# Reshaping a minibinder against DNA ligase

The target is DNA ligase: MSKLNRYRRKRDFRRTPEPRGGGERPITQLRFSIQKHAASHLHYDLRLEMDGVLKSWAIPKRPSLSPSERRLAIRTEDHPLSYRNFHGRIPKGEYGAGLVTVWDRGTYRGQHGGSEQDLLRGLRKGSLSFVLRGRKLRGDYALVRFKPPNQWLLIKTRDRRASTHEPPKSSRRARRSVK

The starting minibinder: MTEEDRELARRYIAKAERITADEFIQFAADGALLSITDLPNNRQRIDIGLPGYEIISVIFSNGRFVAVELYPEPER

Here is the predicted structure of the unmutated complex.
Amino acid sequence: MSKLNRYRRKRDFRRTPEPRGGGERPITQLRFSIQKHAASHLHYDLRLEMDGVLKSWAIPKRPSLSPSERRLAIRTEDHPLSYRNFHGRIPKGEYGAGLVTVWDRGTYRGQHGGSEQDLLRGLRKGSLSFVLRGRKLRGDYALVRFKPPNQWLLIKTRDRRASTHEPPKSSRRARRSVK
Amino acid sequence: MTEEDRELARRYIAKAERITADEFIQFAADGALLSITDLPNNRQRIDIGLPGYEIISVIFSNGRFVAVELYPEPER
């Protein structure tokens, strides 16, 4: 049974520039990417290479550097490994229409010396601990499922002081009212 | 912003007033939840996204509702 069945069923590869996938080789260094997806609702897609595919989560807010902040992460279909570097416009009318850019990329490891099999076990149990080595996100992170079927939290875990030099992407101002 | 948008926001706020922070997180997870922020003095800010609003921030202290902050979407 292909891990890419859901990915492929949602797409028309005659119309989308997204890769169909398949035939990718096993990797010795696990990689991650985060793609910024300016779709109908802006979100960030976290991709973790694991078990020959990209295990994937959609994150509605920019990933955090702060241990005090936990971001909703919605588990989505597995993606082909070649998607790690994908950027481009998915045409209107197609699943996920919008502009995709690579926001961050790098390598990652299981925390505590965990193997890829330990990571897979954590994924099935709903708790992953890992170390990111990206350009923007670095250090200890966890993904924890908190509500079935697919609602997880992305958490920066302690071990470093939060560094929050993430200016707003635009000069927007919220109107505040107390109710 | 429509009256339907305001009504939905009122329903979430009314819910938050009646339940704990953990229960509200579970309630909001099905489509509104954006993030959870731990604040000093055993407080939490729970951000939700609803139509018409960029963010609605619900503040809990010791697990119980204390305040809400509404951030409407910018006008065009």

All structures and binding outcomes described here are computed, not measured.

## Helix 2 and the binder's sheet

The first variant, A29T/D47W/L70E/P72Q, is strongly disfavored by the calculation and yields no reliable pose. In the starting binder, Ala29 rests against target Phe146 and Lys147, and Asp47 forms a salt bridge with target Lys61. Threonine may crowd the first site and tryptophan removes the charge from the second, though the strand 4 edits could also disturb the fold. The starting design remains the incumbent.

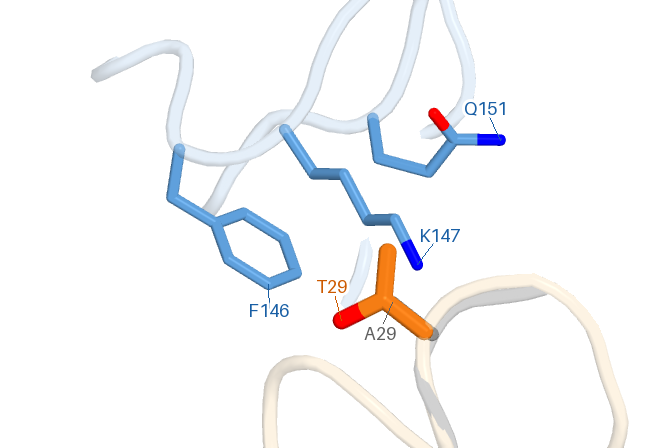
A29T is overlaid on the earlier pose near target Phe146, Lys147 and Gln151, with the old side chain gray, the new one orange and target residues blue. Dashes in these pictures mark polar contacts in a single prediction; some don't hold up in repeat predictions, and the text doesn't count them.

T20S/Y71E is superior by the score and becomes the incumbent. Binder Tyr71, on strand 4, lies against target Ala174, whereas its replacement has no lasting partner, and neither residue at loop position 20 has one. The contacts do not explain the gain.

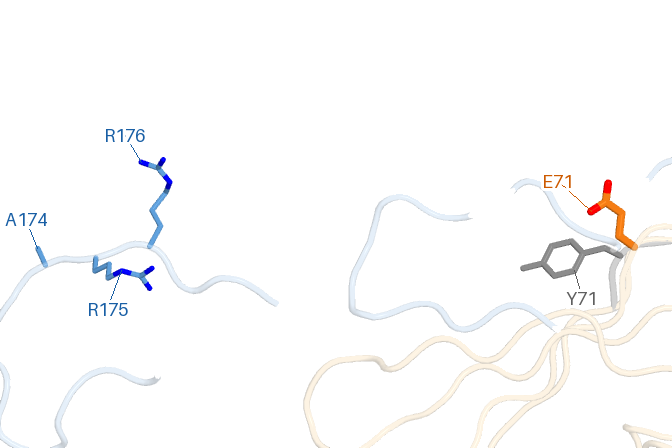
Y71E is shown with target Ala174, Arg175 and Arg176.

With A21E/I48F, predicted affinity decreases sharply, and the variant is dropped. Neither original residue steadily touches the target, yet the edited binder cannot be placed with confidence. The new charge in helix 2 or the bulk in strand 2 might upset its fold.

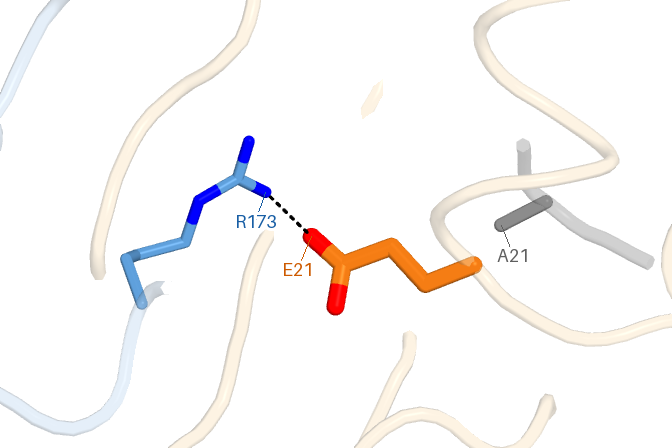
A21E is shown with target Arg173.

Q26L/D47T is expected to hurt badly and is discarded, with no dependable pose. Binder Gln26 makes a backbone hydrogen bond to target Lys147, which leucine could in principle keep. Threonine, however, cannot replace the salt bridge from binder Asp47 to target Lys61, making that a plausible cost.

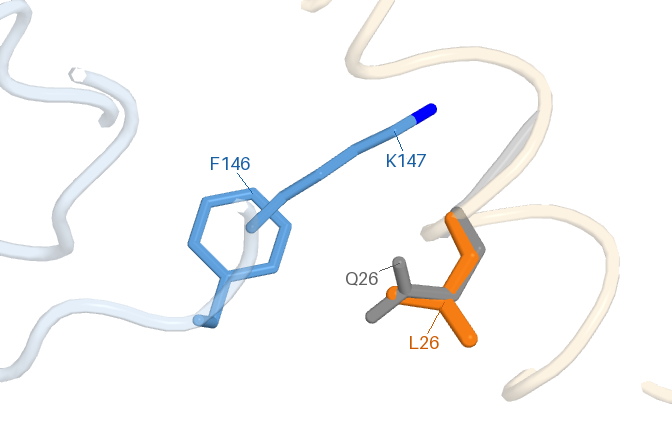
Q26L is overlaid on the earlier pose beside target Phe146 and Lys147.

A9L/Q26M/Q44T/I55E is predicted to stabilize the complex greatly, and all four edits are carried forward. Binder Met26 keeps the backbone hydrogen bond and adds packing against target Phe146 and Lys147, as suits a flexible, nonpolar side chain. On strand 3, Glu55 forms a salt bridge with target Lys61, which isoleucine only grazes. Binder Asp30 also gains a hydrogen bond to target Gln151, while the new Leu9 and Thr44 have no steady target partners. The added contacts probably help, but no single edit can take the credit.

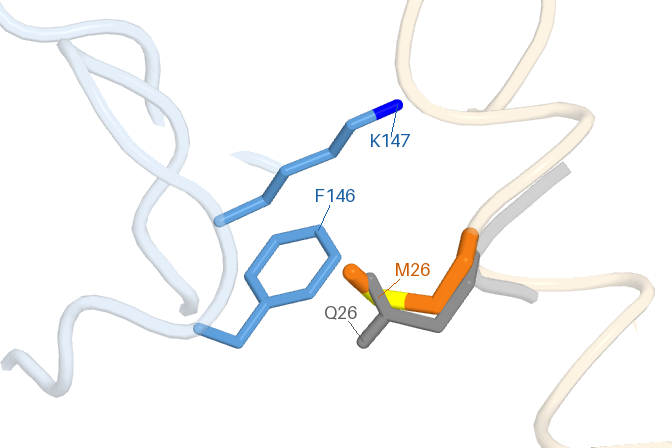
Q26M is shown with target Phe146 and Lys147.

## Strand 1 and its neighbors

D30Y/L34Y is far inferior by the score, so the incumbent stands. Binder Asp30 pairs with target Lys147 and Gln151, while binder Leu34 sits against target Pro60 and bonds backbone to backbone with target Leu72. No trustworthy pose emerges for the tyrosines, leaving lost charge and excess bulk as possible causes.

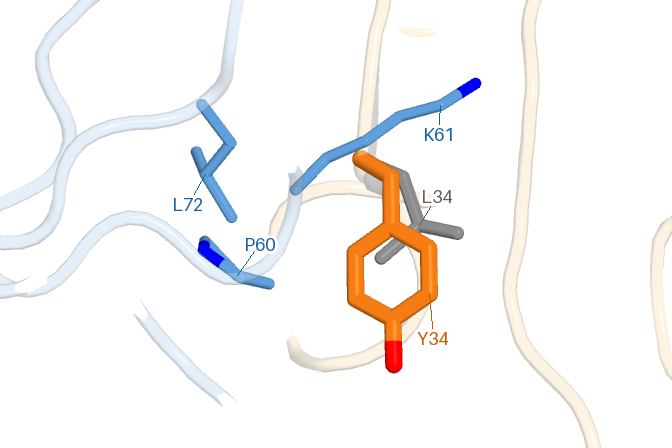
L34Y is overlaid on the earlier pose among target Pro60, Lys61 and Leu72.

The calculation heavily disfavors S35Y/I36S, which is set aside without a reliable pose. Binder Ser35 makes hydrogen bonds to target Arg71 and the backbone of target Arg70. Binder Ile36 pairs with that same backbone and packs against target Arg70 and Leu153. Putting a ring in the small polar position and serine in the nonpolar one probably spoils this fit between strands.

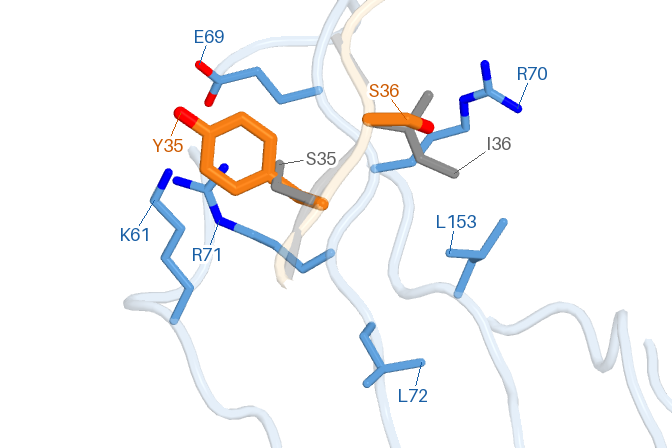
S35Y/I36S is overlaid on the earlier pose with target Lys61, Glu69, Arg70, Arg71, Leu72 and Leu153.

Predicted affinity decreases with L9A/M26Q/L34M/E69D, which is not kept. Restoring binder Gln26 gives up the packing on target Phe146 and Lys147. The binder moves, its Met34 meets target Lys61 instead of Pro60, its Asp69 reaches target Arg175, and its Asp30 loses target Gln151. This is consistent with a useful role for methionine at position 26, without isolating it.

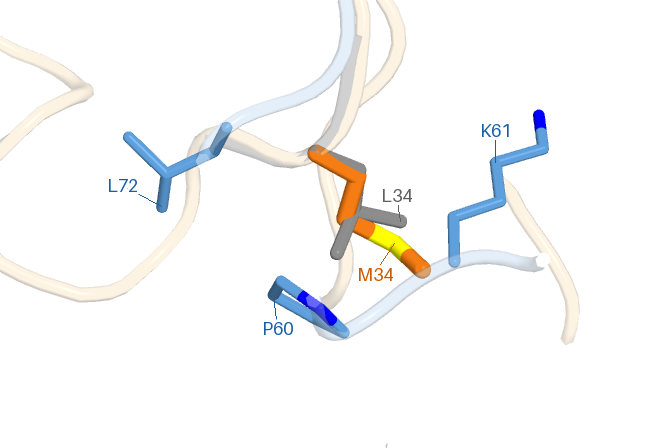
L34M is shown with target Pro60, Lys61 and Leu72, the old binder overlaid on the new pose.

L33Y/D47N is predicted to destabilize the complex severely and is rejected. Binder Leu33, in the loop before strand 1, nestles against target Leu72 and Phe146, a nonpolar patch that may not accommodate tyrosine. Asparagine resembles binder Asp47 in shape but lacks the charge that complements target Lys61. With no credible pose, both explanations remain tentative.

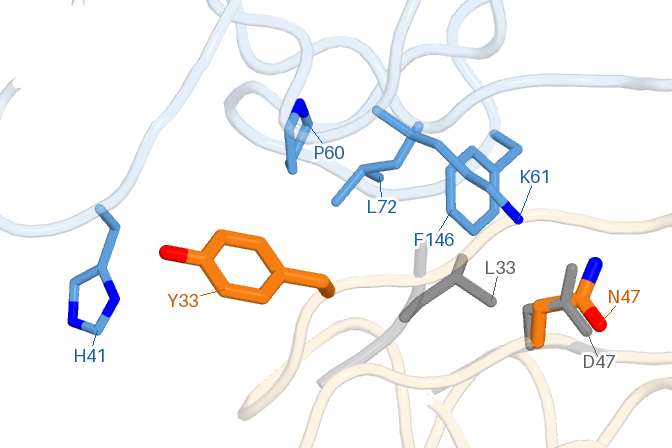
L33Y/D47N is overlaid on the earlier pose with target His41, Pro60, Lys61, Leu72 and Phe146.

L34Q/P51E is expected to help, and this variant takes over as incumbent. Binder Gln34 retains leucine's packing on target Pro60 and its backbone bond to target Leu72. In a binder loop, Glu51 gains a hydrogen bond to target His41, where proline has no steady contact. The pose shifts and binder Asp30 loses its bond to target Gln151. The new loop contact may outweigh that loss, although either edit could be responsible.

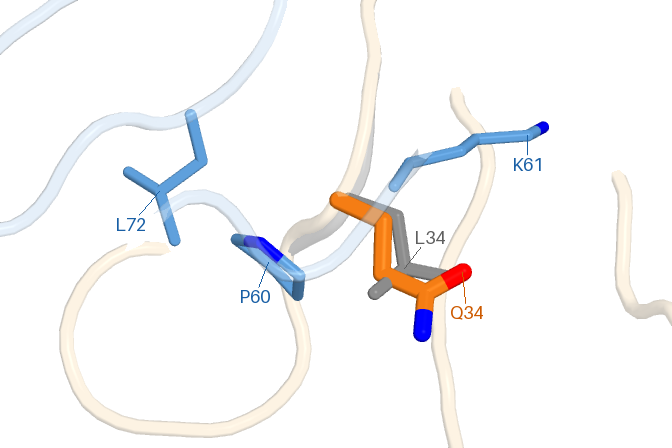
L34Q is shown with target Pro60, Lys61 and Leu72.

For Q34K/I36V, predicted affinity drops steeply, and the incumbent stays. Binder Lys34 keeps glutamine's contacts but brings positive charge near target Lys61. Binder Val36 still engages target Arg70 but, one carbon smaller than isoleucine, no longer reaches target Leu153. Repulsion, lost packing or both may account for the result.

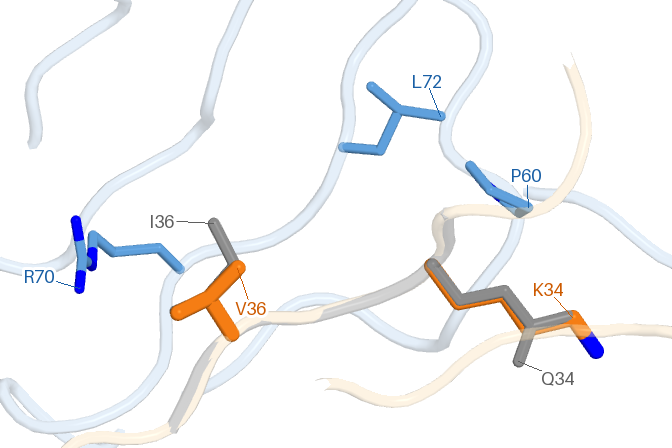
Q34K/I36V is shown with target Pro60, Arg70 and Leu72, the old binder overlaid on the new pose.

## Around target Phe146, Lys147 and Leu153

A29L/E51D is strongly disfavored and goes no further. Binder Asp51 preserves the bond to target His41. Where alanine touches only target Phe146, binder Leu29 also reaches target Lys147 and Gln151. Its neighbors, however, lose contacts: binder Met26 and Asp30 give up their hydrogen bond and salt bridge to target Lys147, and binder Leu33 leaves target Phe146. The larger side chain seems to displace more useful interactions than it adds.

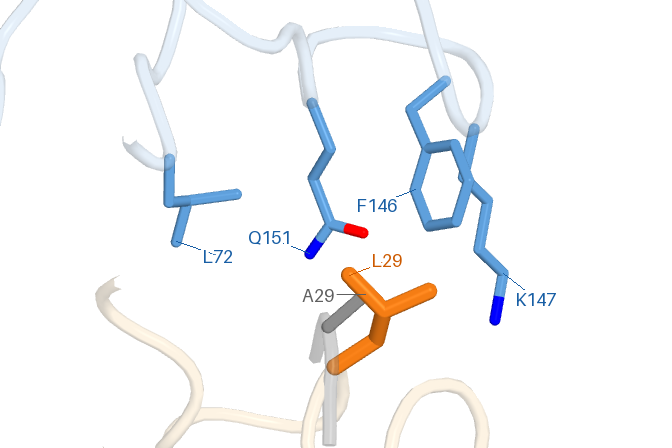
A29L is shown with target Leu72, Phe146, Lys147 and Gln151.

D30K/I36T is much inferior by the score and is abandoned, its pose uncertain. Lysine replaces the binder aspartate that pairs with target Lys147, probably turning attraction into repulsion. Threonine keeps the branching of binder Ile36 but offers less nonpolar surface to target Leu153.

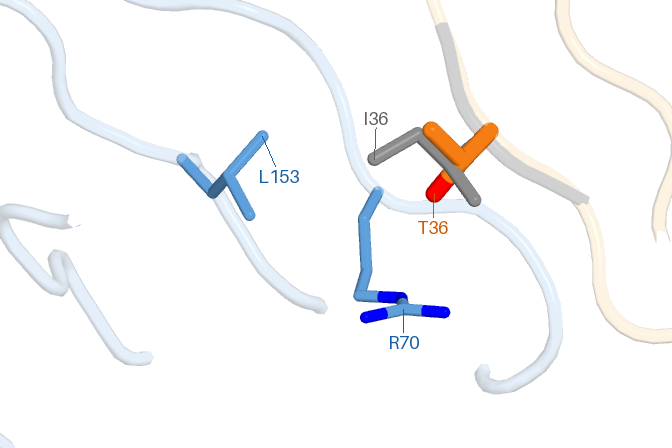
I36T is overlaid on the earlier pose beside target Arg70 and Leu153.

L33F/E55Y is expected to hurt greatly, leaving the incumbent in place. In a shifted pose, binder Phe33 adds target Leu153 to leucine's partners, and binder Ala29 gains a backbone bond to target Gln151. Binder Tyr55 packs against target Lys61, which the incumbent's Glu55 by now only brushes. These gains do not explain the outcome, and strain or the lost negative charge may matter more.

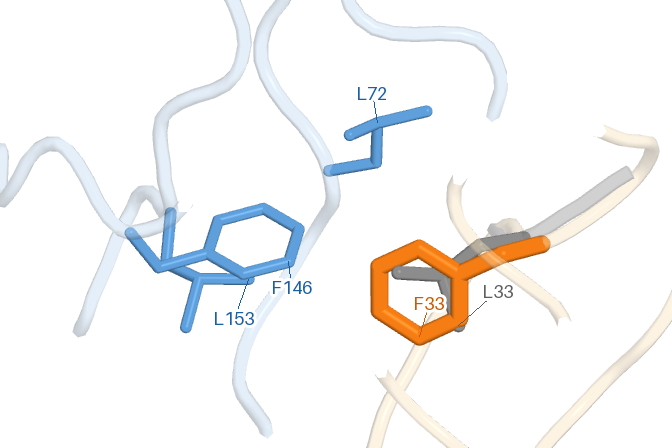
L33F is shown with target Leu72, Phe146 and Leu153.

I36M/E51D is predicted to destabilize the complex and is not adopted. Binder Met36 keeps isoleucine's partners, though its flexibility may suit a strand less well. The shorter Asp51 in the binder loop only skims target His41. Since aspartate holds that hydrogen bond in A29L/E51D, length alone is unlikely to be the explanation.

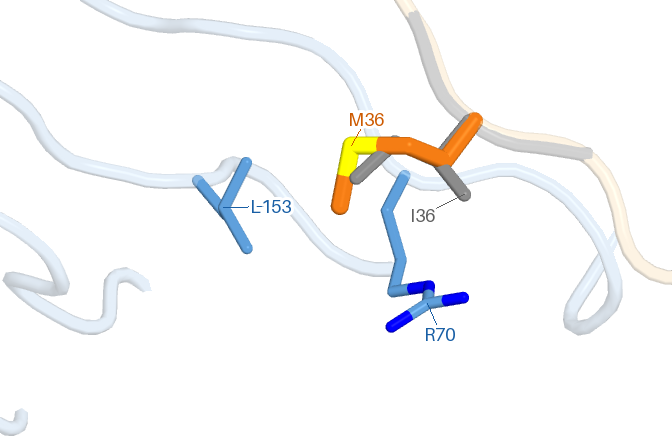
I36M is shown with target Arg70 and Leu153, the old binder overlaid on the new pose.

The calculation disfavors A29H/E51Q, and neither edit is retained. Binder His29 loses alanine's contact with target Phe146, and binder Gln51 loses the bond to target His41. As the binder repositions, its Ala28, Asp30 and Asp38 gain contacts with target Lys147, Gln151 and Ser68, respectively. These apparently fail to compensate, especially as binder Met26 also leaves target Phe146 and binder Leu33 leaves target Leu72.

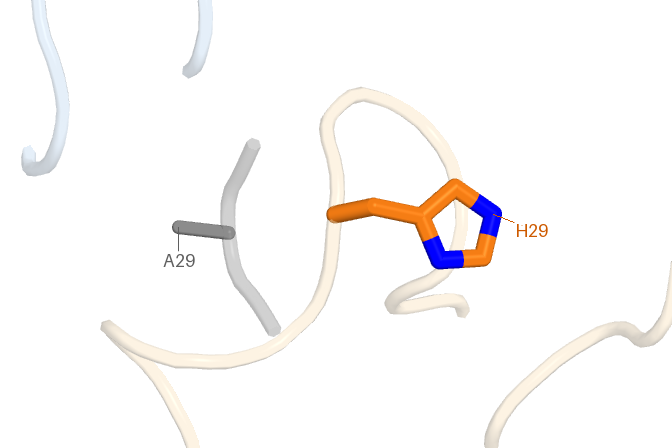
A29H is shown with the old binder overlaid on the new pose and no target residue near enough to draw.

## The interface as a whole

The best design combines T20S/Y71E, A9L/Q26M/Q44T/I55E and L34Q/P51E. It is far superior to the start by the score, and its interface is predicted with confidence.

Its sequence: MTEEDRELLRRYIAKAERISADEFIMFAADGALQSITDLPNNRTRIDIGLEGYEEISVIFSNGRFVAVELEPEPER

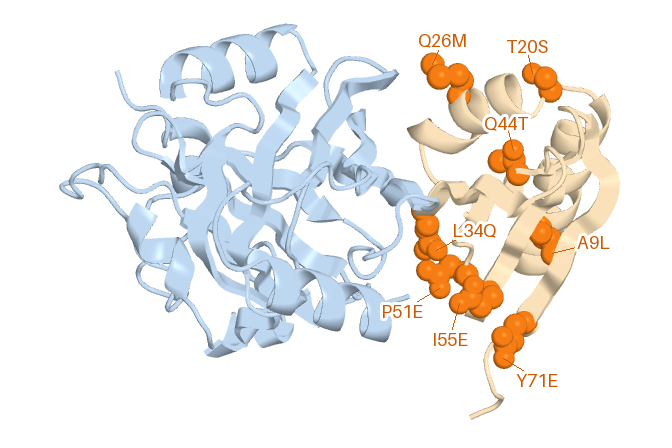
The final complex is shown with the target pale blue, the binder pale orange and side chains that differ from the start as orange spheres.

The predictions favor a binder that pairs strand 1 with the target, through backbone bonds from binder positions 34, 36 and 38 to target Leu72, Arg70 and Ser68. Along that strand, glutamine fits at 34, a small polar serine at 35 bonds to target Arg71, isoleucine at 36 reaches target Leu153, and aspartate at 38 complements target Arg70.

They also favor covering target Phe146 with nonpolar side chains: binder Ile25, a flexible Met26, a small Ala29 and Leu33. Acidic residues complete the interface, with binder Asp30 facing target Lys147, binder Asp47 facing target Lys61 and binder Glu51 facing target His41.

Because every variant combines edits, the lessons for single positions are inferences. On that basis, the predictions argue against removing those acids, enlarging position 29, placing aromatic rings at 33 to 35, introducing lysine at 30 or 34, or replacing the binder's Ile36.